# Side-chain swaps in a nanobody designed against a YgiT-type zinc finger protein

The target was a bacterial YgiT-type zinc finger domain-containing protein.

Target sequence: MKCHICGGEVKVATSDMPFKLEANRIVIFKNLPVLQCGQCGEYLIEDPVMARVEEMLDRIDASAELEIVRYAA

Starting nanobody, numbered sequentially along the chain: QVQLVESGGGSVQAGGSLRLSCAASGSSTIFLASAWFRQAPGKGREGVAVILVFGSTLDAVKGRFTISQDNAKNTLYLQMNSLKPEDTAMYYCAASRSIGPNLDYFSPKTYQYWGQGTQVTVSS

Predicted complex (target, then binder):
């Protein structure tokens, strides 16, 4: 698989990634499946993973200003 | 099957303000980077503001345009103040599933999803 930005080799990896949802609300996903270019370092999150992230976000208590959750497929 | 739809364009006199909106719909509506681009007649598309998923923003129009987003509403905003005739252009929202330290967020090729555009016309 090739990076669409620089043409480098893309590899499967995981990353911890913060999502800012509202003015004072942050959710950090640990172990998020990503594709990462070894040349330019960019991350790509595939659509099924993003759909799962959005499902998990719908279940998190909106009153908490910071949550840390582990990605689960 | 992501769809972006801009609104809020129109005609305004110089010095005025407009607020553009971009509604996202489809199977997944959270993006790692989102941006507003503009294209004046006879010109290429140029980036004007970028917002990243963790809240950081990048600004190409010094202090006059402010990008923001509300992920609960799946909506991206561009607040445009102190408008000038040279701001006249078609404005597009764009979104990406890629993020990284070496990406050029003002390049159109960084973005996979695009709206149809909304016209902004600023008269003197």
């Amino acid at each position: 698989m090739k990076c669409h930005i620089c043409g480098g080799e893309v590899k499967v990896a995981t990353s911890d990634m913060p999502f800012k949802l509202e003015a004072n609300r942050i959710v950090i996903f640990k172990n998020l499946p990503v594709l990462q270019c070894g040349q330019c370092g960019e991350y790509l999150i595939e659509d099924p993973v993003m759909a799962r992230v959005e499902e998990m976000l719908d279940r998190i208590d909106a009153s908490a200003e910071l949550e840390i959750v582990r990605y689960a497929a | 099957q992501v769809q972006l739809v801009e609104s809020g364009g129109g005609s305004v006199q110089a010095g005025g303000s407009l607020r553009l909106s971009c509604a996202a719909s489809g199977s997944s509506t959270i993006f790692l980077a989102s941006a507003w681009f503009r294209q004046a007649p006879g010109k290429g598309r140029e980036g004007v503001a970028v917002i990243l998923v963790f809240g950081s923003t990048l600004d190409a129009v010094k202090g006059r345009f402010t990008i923001s987003q509300d992920n609960a509403k799946n909506t991206l905003y561009l607040q445009m103040n102190s408008l000038k005739p040279e701001d006249t252009a078609m404005y597009y929202c764009a979104a990406s599933r890629s993020i990284g330290p070496n990406l050029d967020y003002f390049s159109p090729k960084t973005y996979q999803y695009w709206g149809q555009g909304t016209q902004v016309t600023v008269s003197s």

All structures and outcomes described here were computed predictions for the binding interface, and none was measured.

## Design 1: L103->I

The swap L103->I in the binder's CDR3 left predicted affinity about unchanged. Leucine had packed against target I5 and E42, whereas isoleucine reached only E42. Binder S98 gained packing and a hydrogen bond with E42, which may have offset the loss. The starting design remained the incumbent.

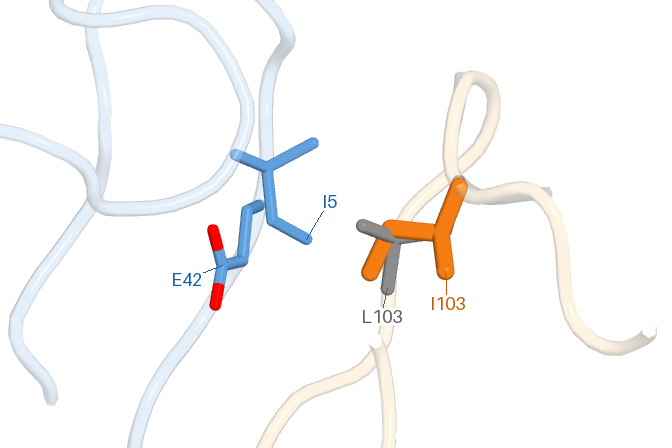
L103->I beside target I5 and E42, with the old side chain in gray, the new one in orange and target residues in blue. Dashes in these pictures mark polar contacts in a single prediction; the discussion ignores those that don't recur across predictions.

## Design 2: L103->V

Modelled binding under L103->V was preserved, and the incumbent stood. The shorter valine held neither target I5 nor E42, while binder S98 again engaged E42. Packing from position 103 therefore appeared dispensable.

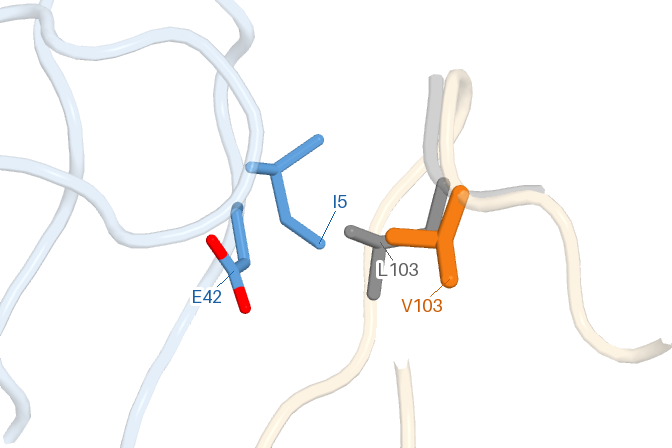
L103->V with target I5 and E42.

## Design 3: Y113->V

The CDR3 swap Y113->V was predicted to be roughly neutral and was not kept. Tyrosine had hydrogen-bonded to target D47, and valine made no lasting contact. The bond may have mattered little because binder R97 already formed a salt bridge with that aspartate.

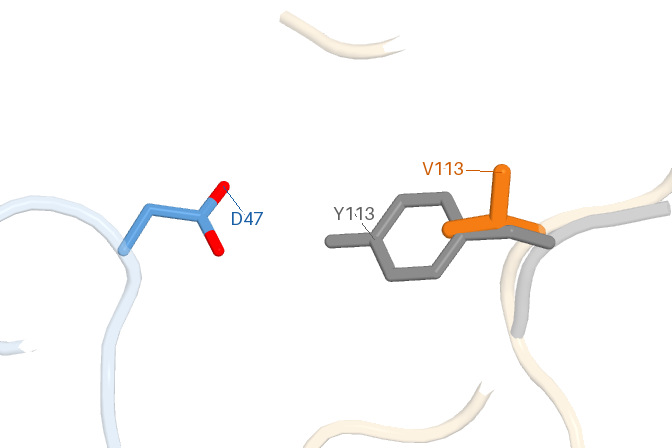
Y113->V with target D47.

## Design 4: L32->N

Swapped into the incumbent, L32->N severely impaired predicted binding and was discarded. This CDR1 leucine had rested on a hydrophobic patch formed by target M17, F19 and I45. With asparagine, the binder could not be placed reliably on the target, plausibly because a polar amide gives up water on burial and finds no partner among such side chains.

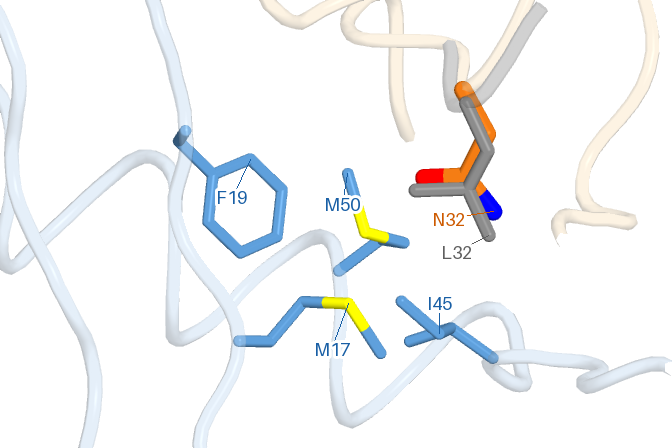
L32->N with target M17, F19, I45 and M50.

## Design 5: T29->A

For T29->A in CDR1, computed binding was steady, leaving the incumbent in place. The hydrogen bond to target E54 came from the binder's backbone, so alanine made it just as threonine had. Binder S98 also gained a hydrogen bond to target E42.

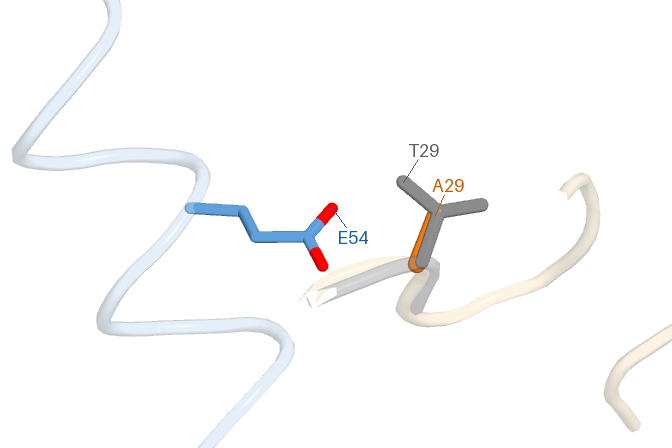
T29->A with target E54.

## Design 6: F54->T

The CDR2 swap F54->T brought no appreciable change in predicted affinity and was set aside. Phenylalanine had packed against target P18, while threonine only grazed P18 and K20. The aromatic ring seemed to contribute little.

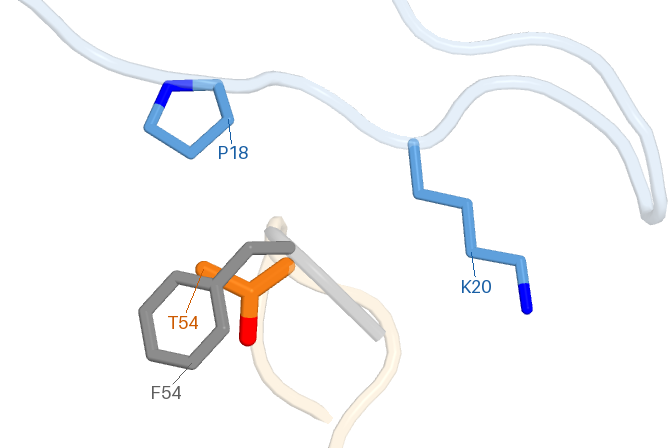
F54->T with target P18 and K20.

## Design 7: L32->R

Modelled binding under L32->R was impaired, and leucine was retained. Its packing on target M17, F19 and I45 gave way to an uncertain binding arrangement. Like the amide of asparagine, the charged end of arginine was probably ill suited to this nonpolar surface.

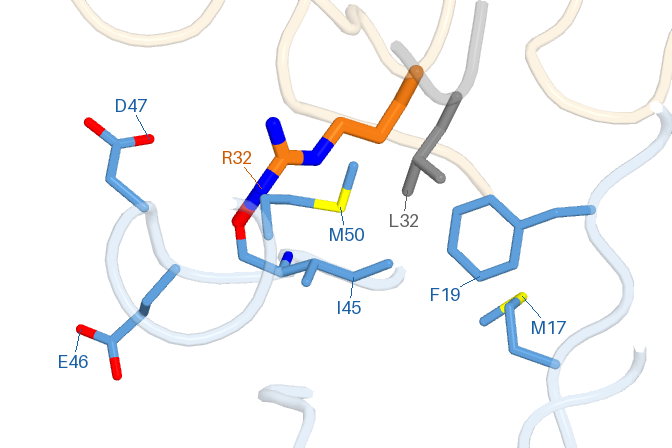
L32->R with target M17, F19, I45 and M50.

## Design 8: F54->D

F54->D was predicted to give a better binder and became the incumbent. Aspartate packed against target P18 as phenylalanine had, and binder L32 lost its contact with target F19, so the contacts did not explain the gain. A negative charge near target K20 may have helped, which would fit the neutral result for uncharged threonine, but no salt bridge appeared in this design.

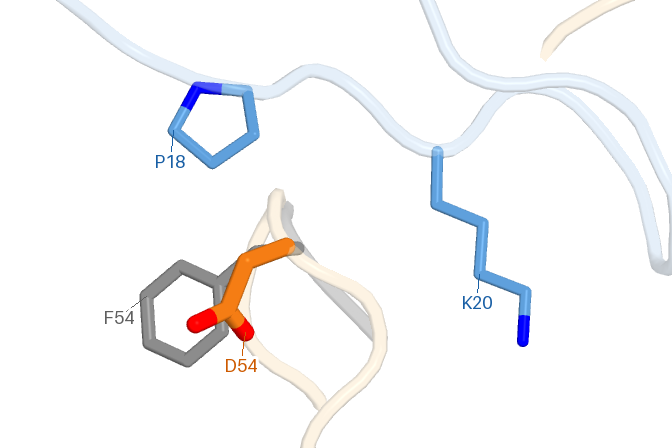
F54->D with target P18 and K20.

## Design 9: S98->K

Introduced into the new incumbent, S98->K weakened predicted binding and was dropped. This CDR3 serine had packed against target E42 and hydrogen-bonded to it. Despite its complementary charge, lysine lay against target L44 instead. In CDR1, S28 also lost its packing on target M50 and T29 its hydrogen bond to target E54, suggesting that the long side chain disturbed the wider fit.

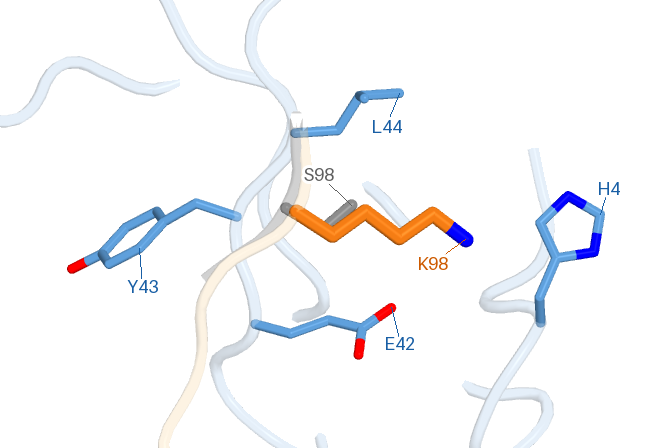
S98->K with target H4, E42, Y43 and L44.

## Design 10: I99->A

For I99->A in CDR3, computed binding was about level, and isoleucine stayed. Both residues packed against target Y43 and shared a backbone-to-backbone hydrogen bond with it, an interaction that needs no large side chain. Elsewhere, binder T29 lost its bond to target E54, while a like-charge approach between binder D70 and target E22 disappeared.

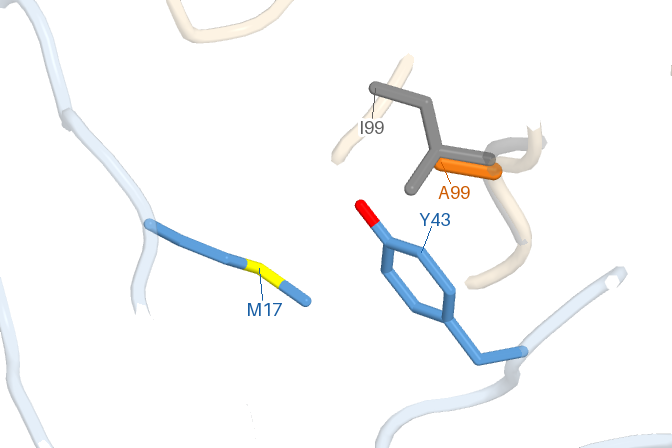
I99->A with target M17 and Y43.

## Design 11: L103->I

Repeated on the incumbent carrying D54, L103->I left predicted affinity essentially unchanged and was not adopted. Isoleucine again kept target E42 and released I5. No new contact compensated this time, supporting the view that packing on I5 counted for little.

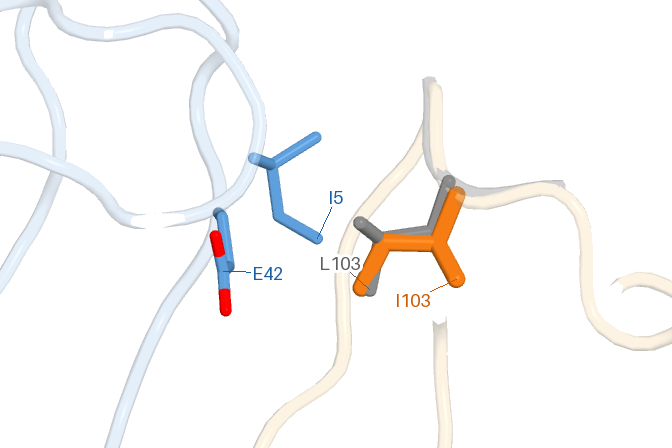
L103->I with target I5 and E42.

## Design 12: G55->S

Modelled binding under the CDR2 swap G55->S was reduced, so glycine was kept. Glycine had only brushed target K20, whereas serine packed against it. Binder L32 regained target F19, but T29 lost its hydrogen bond to target E54. The added contacts thus brought no net benefit, perhaps because the loop needed the small size or backbone freedom of glycine.

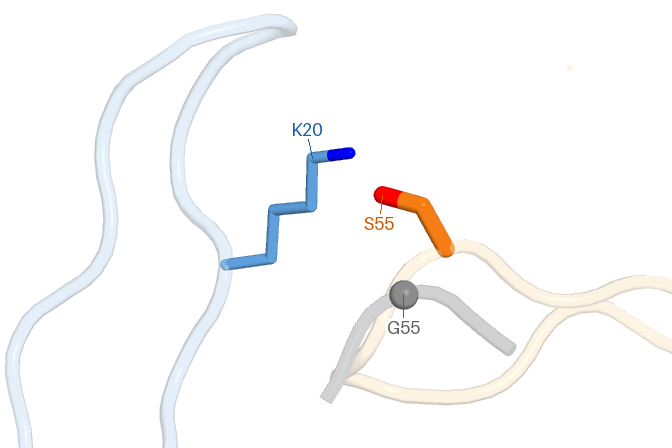
G55->S with target K20.

## Design 13: R97->M

R97->M in CDR3 was predicted to be a near-neutral change and was not carried forward. Methionine gave up the salt bridge with target D47 but kept the backbone pairing with target I45 and the packing on M50. Binder L32 also reached M50 as S28 and I30 withdrew from it. The backbone and nonpolar stem of residue 97 appeared to matter more than its charge.

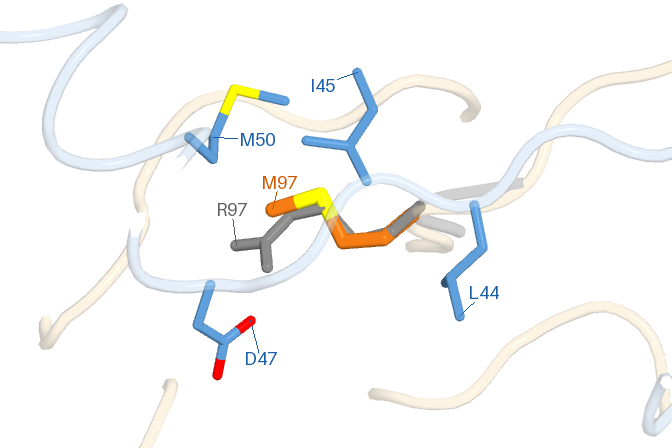
R97->M with target L44, I45, D47 and M50.

## Design 14: G55->I

Placed in the incumbent, G55->I sharply impaired predicted binding and was rejected. Glycine had sat lightly against target K20, and isoleucine yielded no dependable model of the complex. The penalty exceeded that for serine, as would be expected if a bulky, branched side chain crowded or strained the loop further.

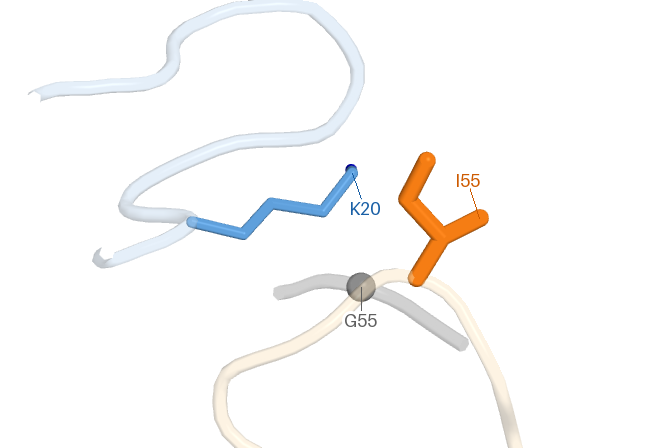
G55->I with target K20.

## Design 15: L32->R

For L32->R, now combined with D54, computed binding was far lower, and the incumbent stood. Leucine had been packing on target M17 and I45, and arginine again left the binder without a well-defined position. Even without its F19 contact, this site appeared to need a hydrophobic residue.

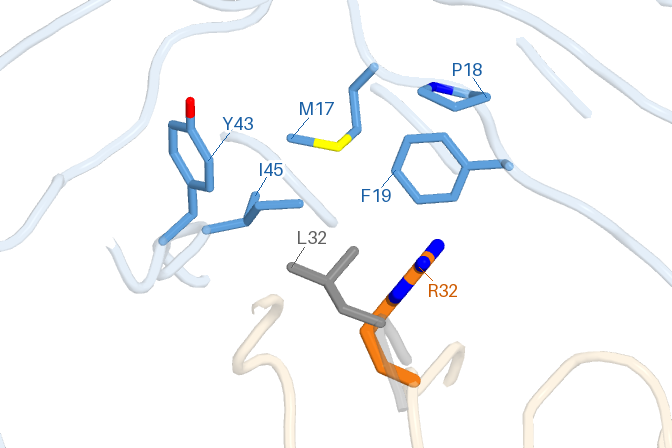
L32->R with target M17, P18, F19, Y43 and I45.

## Design 16: P101->T

The CDR3 swap P101->T gave a predicted gain of affinity and joined D54 in the incumbent. Proline had skimmed target G41, and threonine made no persistent contact, so the benefit was probably indirect. Binder D54 now packed on target K20 and formed a salt bridge with it, and L32 recovered target F19. In exchange, I30 lost F19, and both T29 and I30 lost hydrogen bonds to target E54. Removing the rigid proline may have let the binder settle differently.

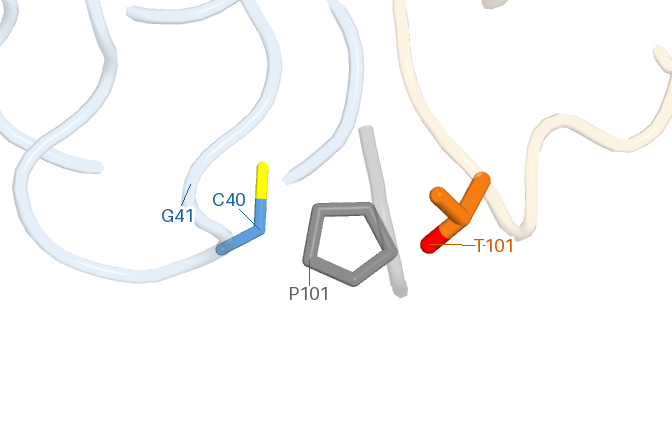
P101->T with target C40 and G41.

## Design 17: G100->N

Modelled binding under G100->N was greatly impaired, and the swap was abandoned. This CDR3 glycine had made a backbone hydrogen bond to target E42, but with asparagine no credible binding arrangement emerged. The loop may have needed a backbone shape or close approach that only glycine readily allows.

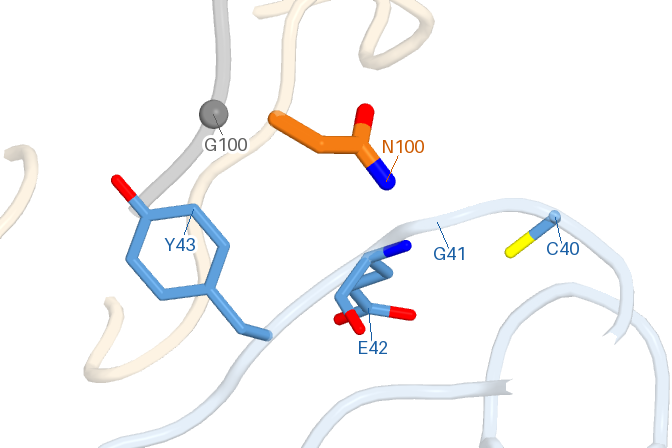
G100->N with target C40, G41, E42 and Y43.

## Design 18: S28->N

S28->N in CDR1 was predicted to give a worse binder and was not retained. Serine had nestled against a target helix, packing on M50 and A51 and hydrogen-bonding to E54 and the M50 backbone. Asparagine made only glancing contact there, perhaps being too large for the spot. Binder I30 regained target F19 and its bond to E54, and L32 picked up target I45, but binder D54 lost target L21 and K20, including the salt bridge.

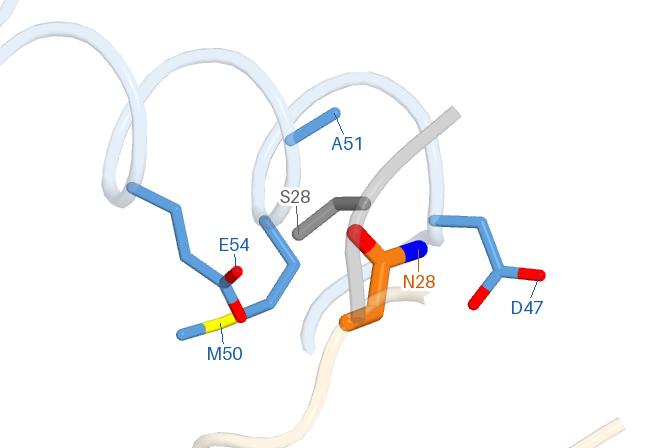
S28->N with target D47, M50, A51 and E54.

## Design 19: I30->L

Swapped into the incumbent, the CDR1 change I30->L strongly boosted predicted binding and was kept. Both isomers packed against target M50 and E54, while binder L32 gained contact with M50 and S28 lost it. These modest shifts did not account for so large a gain. Leucine branches farther from the backbone and may have fitted the helix more comfortably.

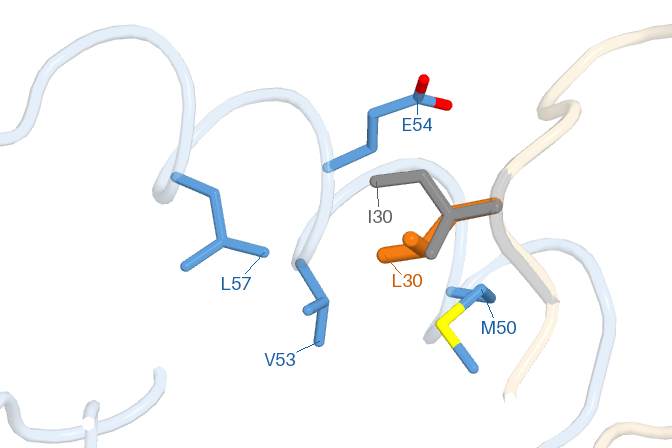
I30->L with target M50, V53, E54 and L57.

## Final design and the preferences of the target

The best design combined F54->D, P101->T and I30->L. It was predicted to bind far better than the starting nanobody, with a confidently modelled interface.

Final sequence: QVQLVESGGGSVQAGGSLRLSCAASGSSTLFLASAWFRQAPGKGREGVAVILVDGSTLDAVKGRFTISQDNAKNTLYLQMNSLKPEDTAMYYCAASRSIGTNLDYFSPKTYQYWGQGTQVTVSS

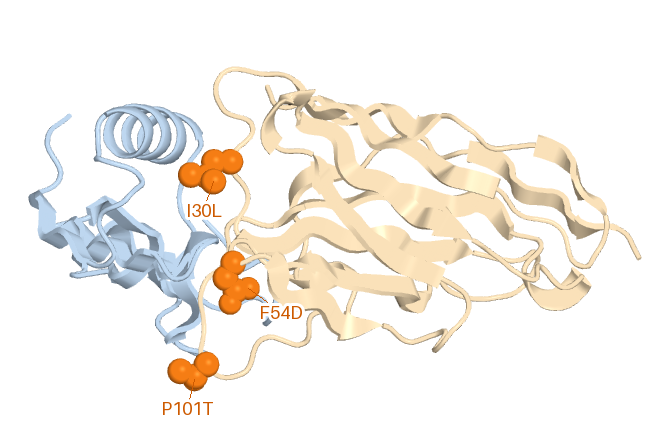
The final complex, with the target in pale blue, the binder in pale orange and the side chains that differ from the start as orange spheres.

The predictions favored hydrophobic CDR1 side chains on the target's nonpolar surface, with L32 against F19 and M50, and leucine rather than isoleucine at position 30 against M50 and E54. Beside them, a small serine at 28 suited the helix at target A51 and E54. In CDR2, aspartate was preferred at 54, where it ultimately paired with target K20.

CDR3 held the target largely through backbone hydrogen bonds, from binder R97, I99 and G100 to target I45, Y43 and E42, respectively. Threonine was favored over proline at 101. The swaps tried at 29, 97, 99, 103 and 113 were tolerated, and either side-chain link to target D47 could be removed singly at little predicted cost.

The predictions argued against polar or charged residues at binder position 32, against replacing the glycines at 55 and 100, and against enlarging S28 to asparagine or S98 to lysine.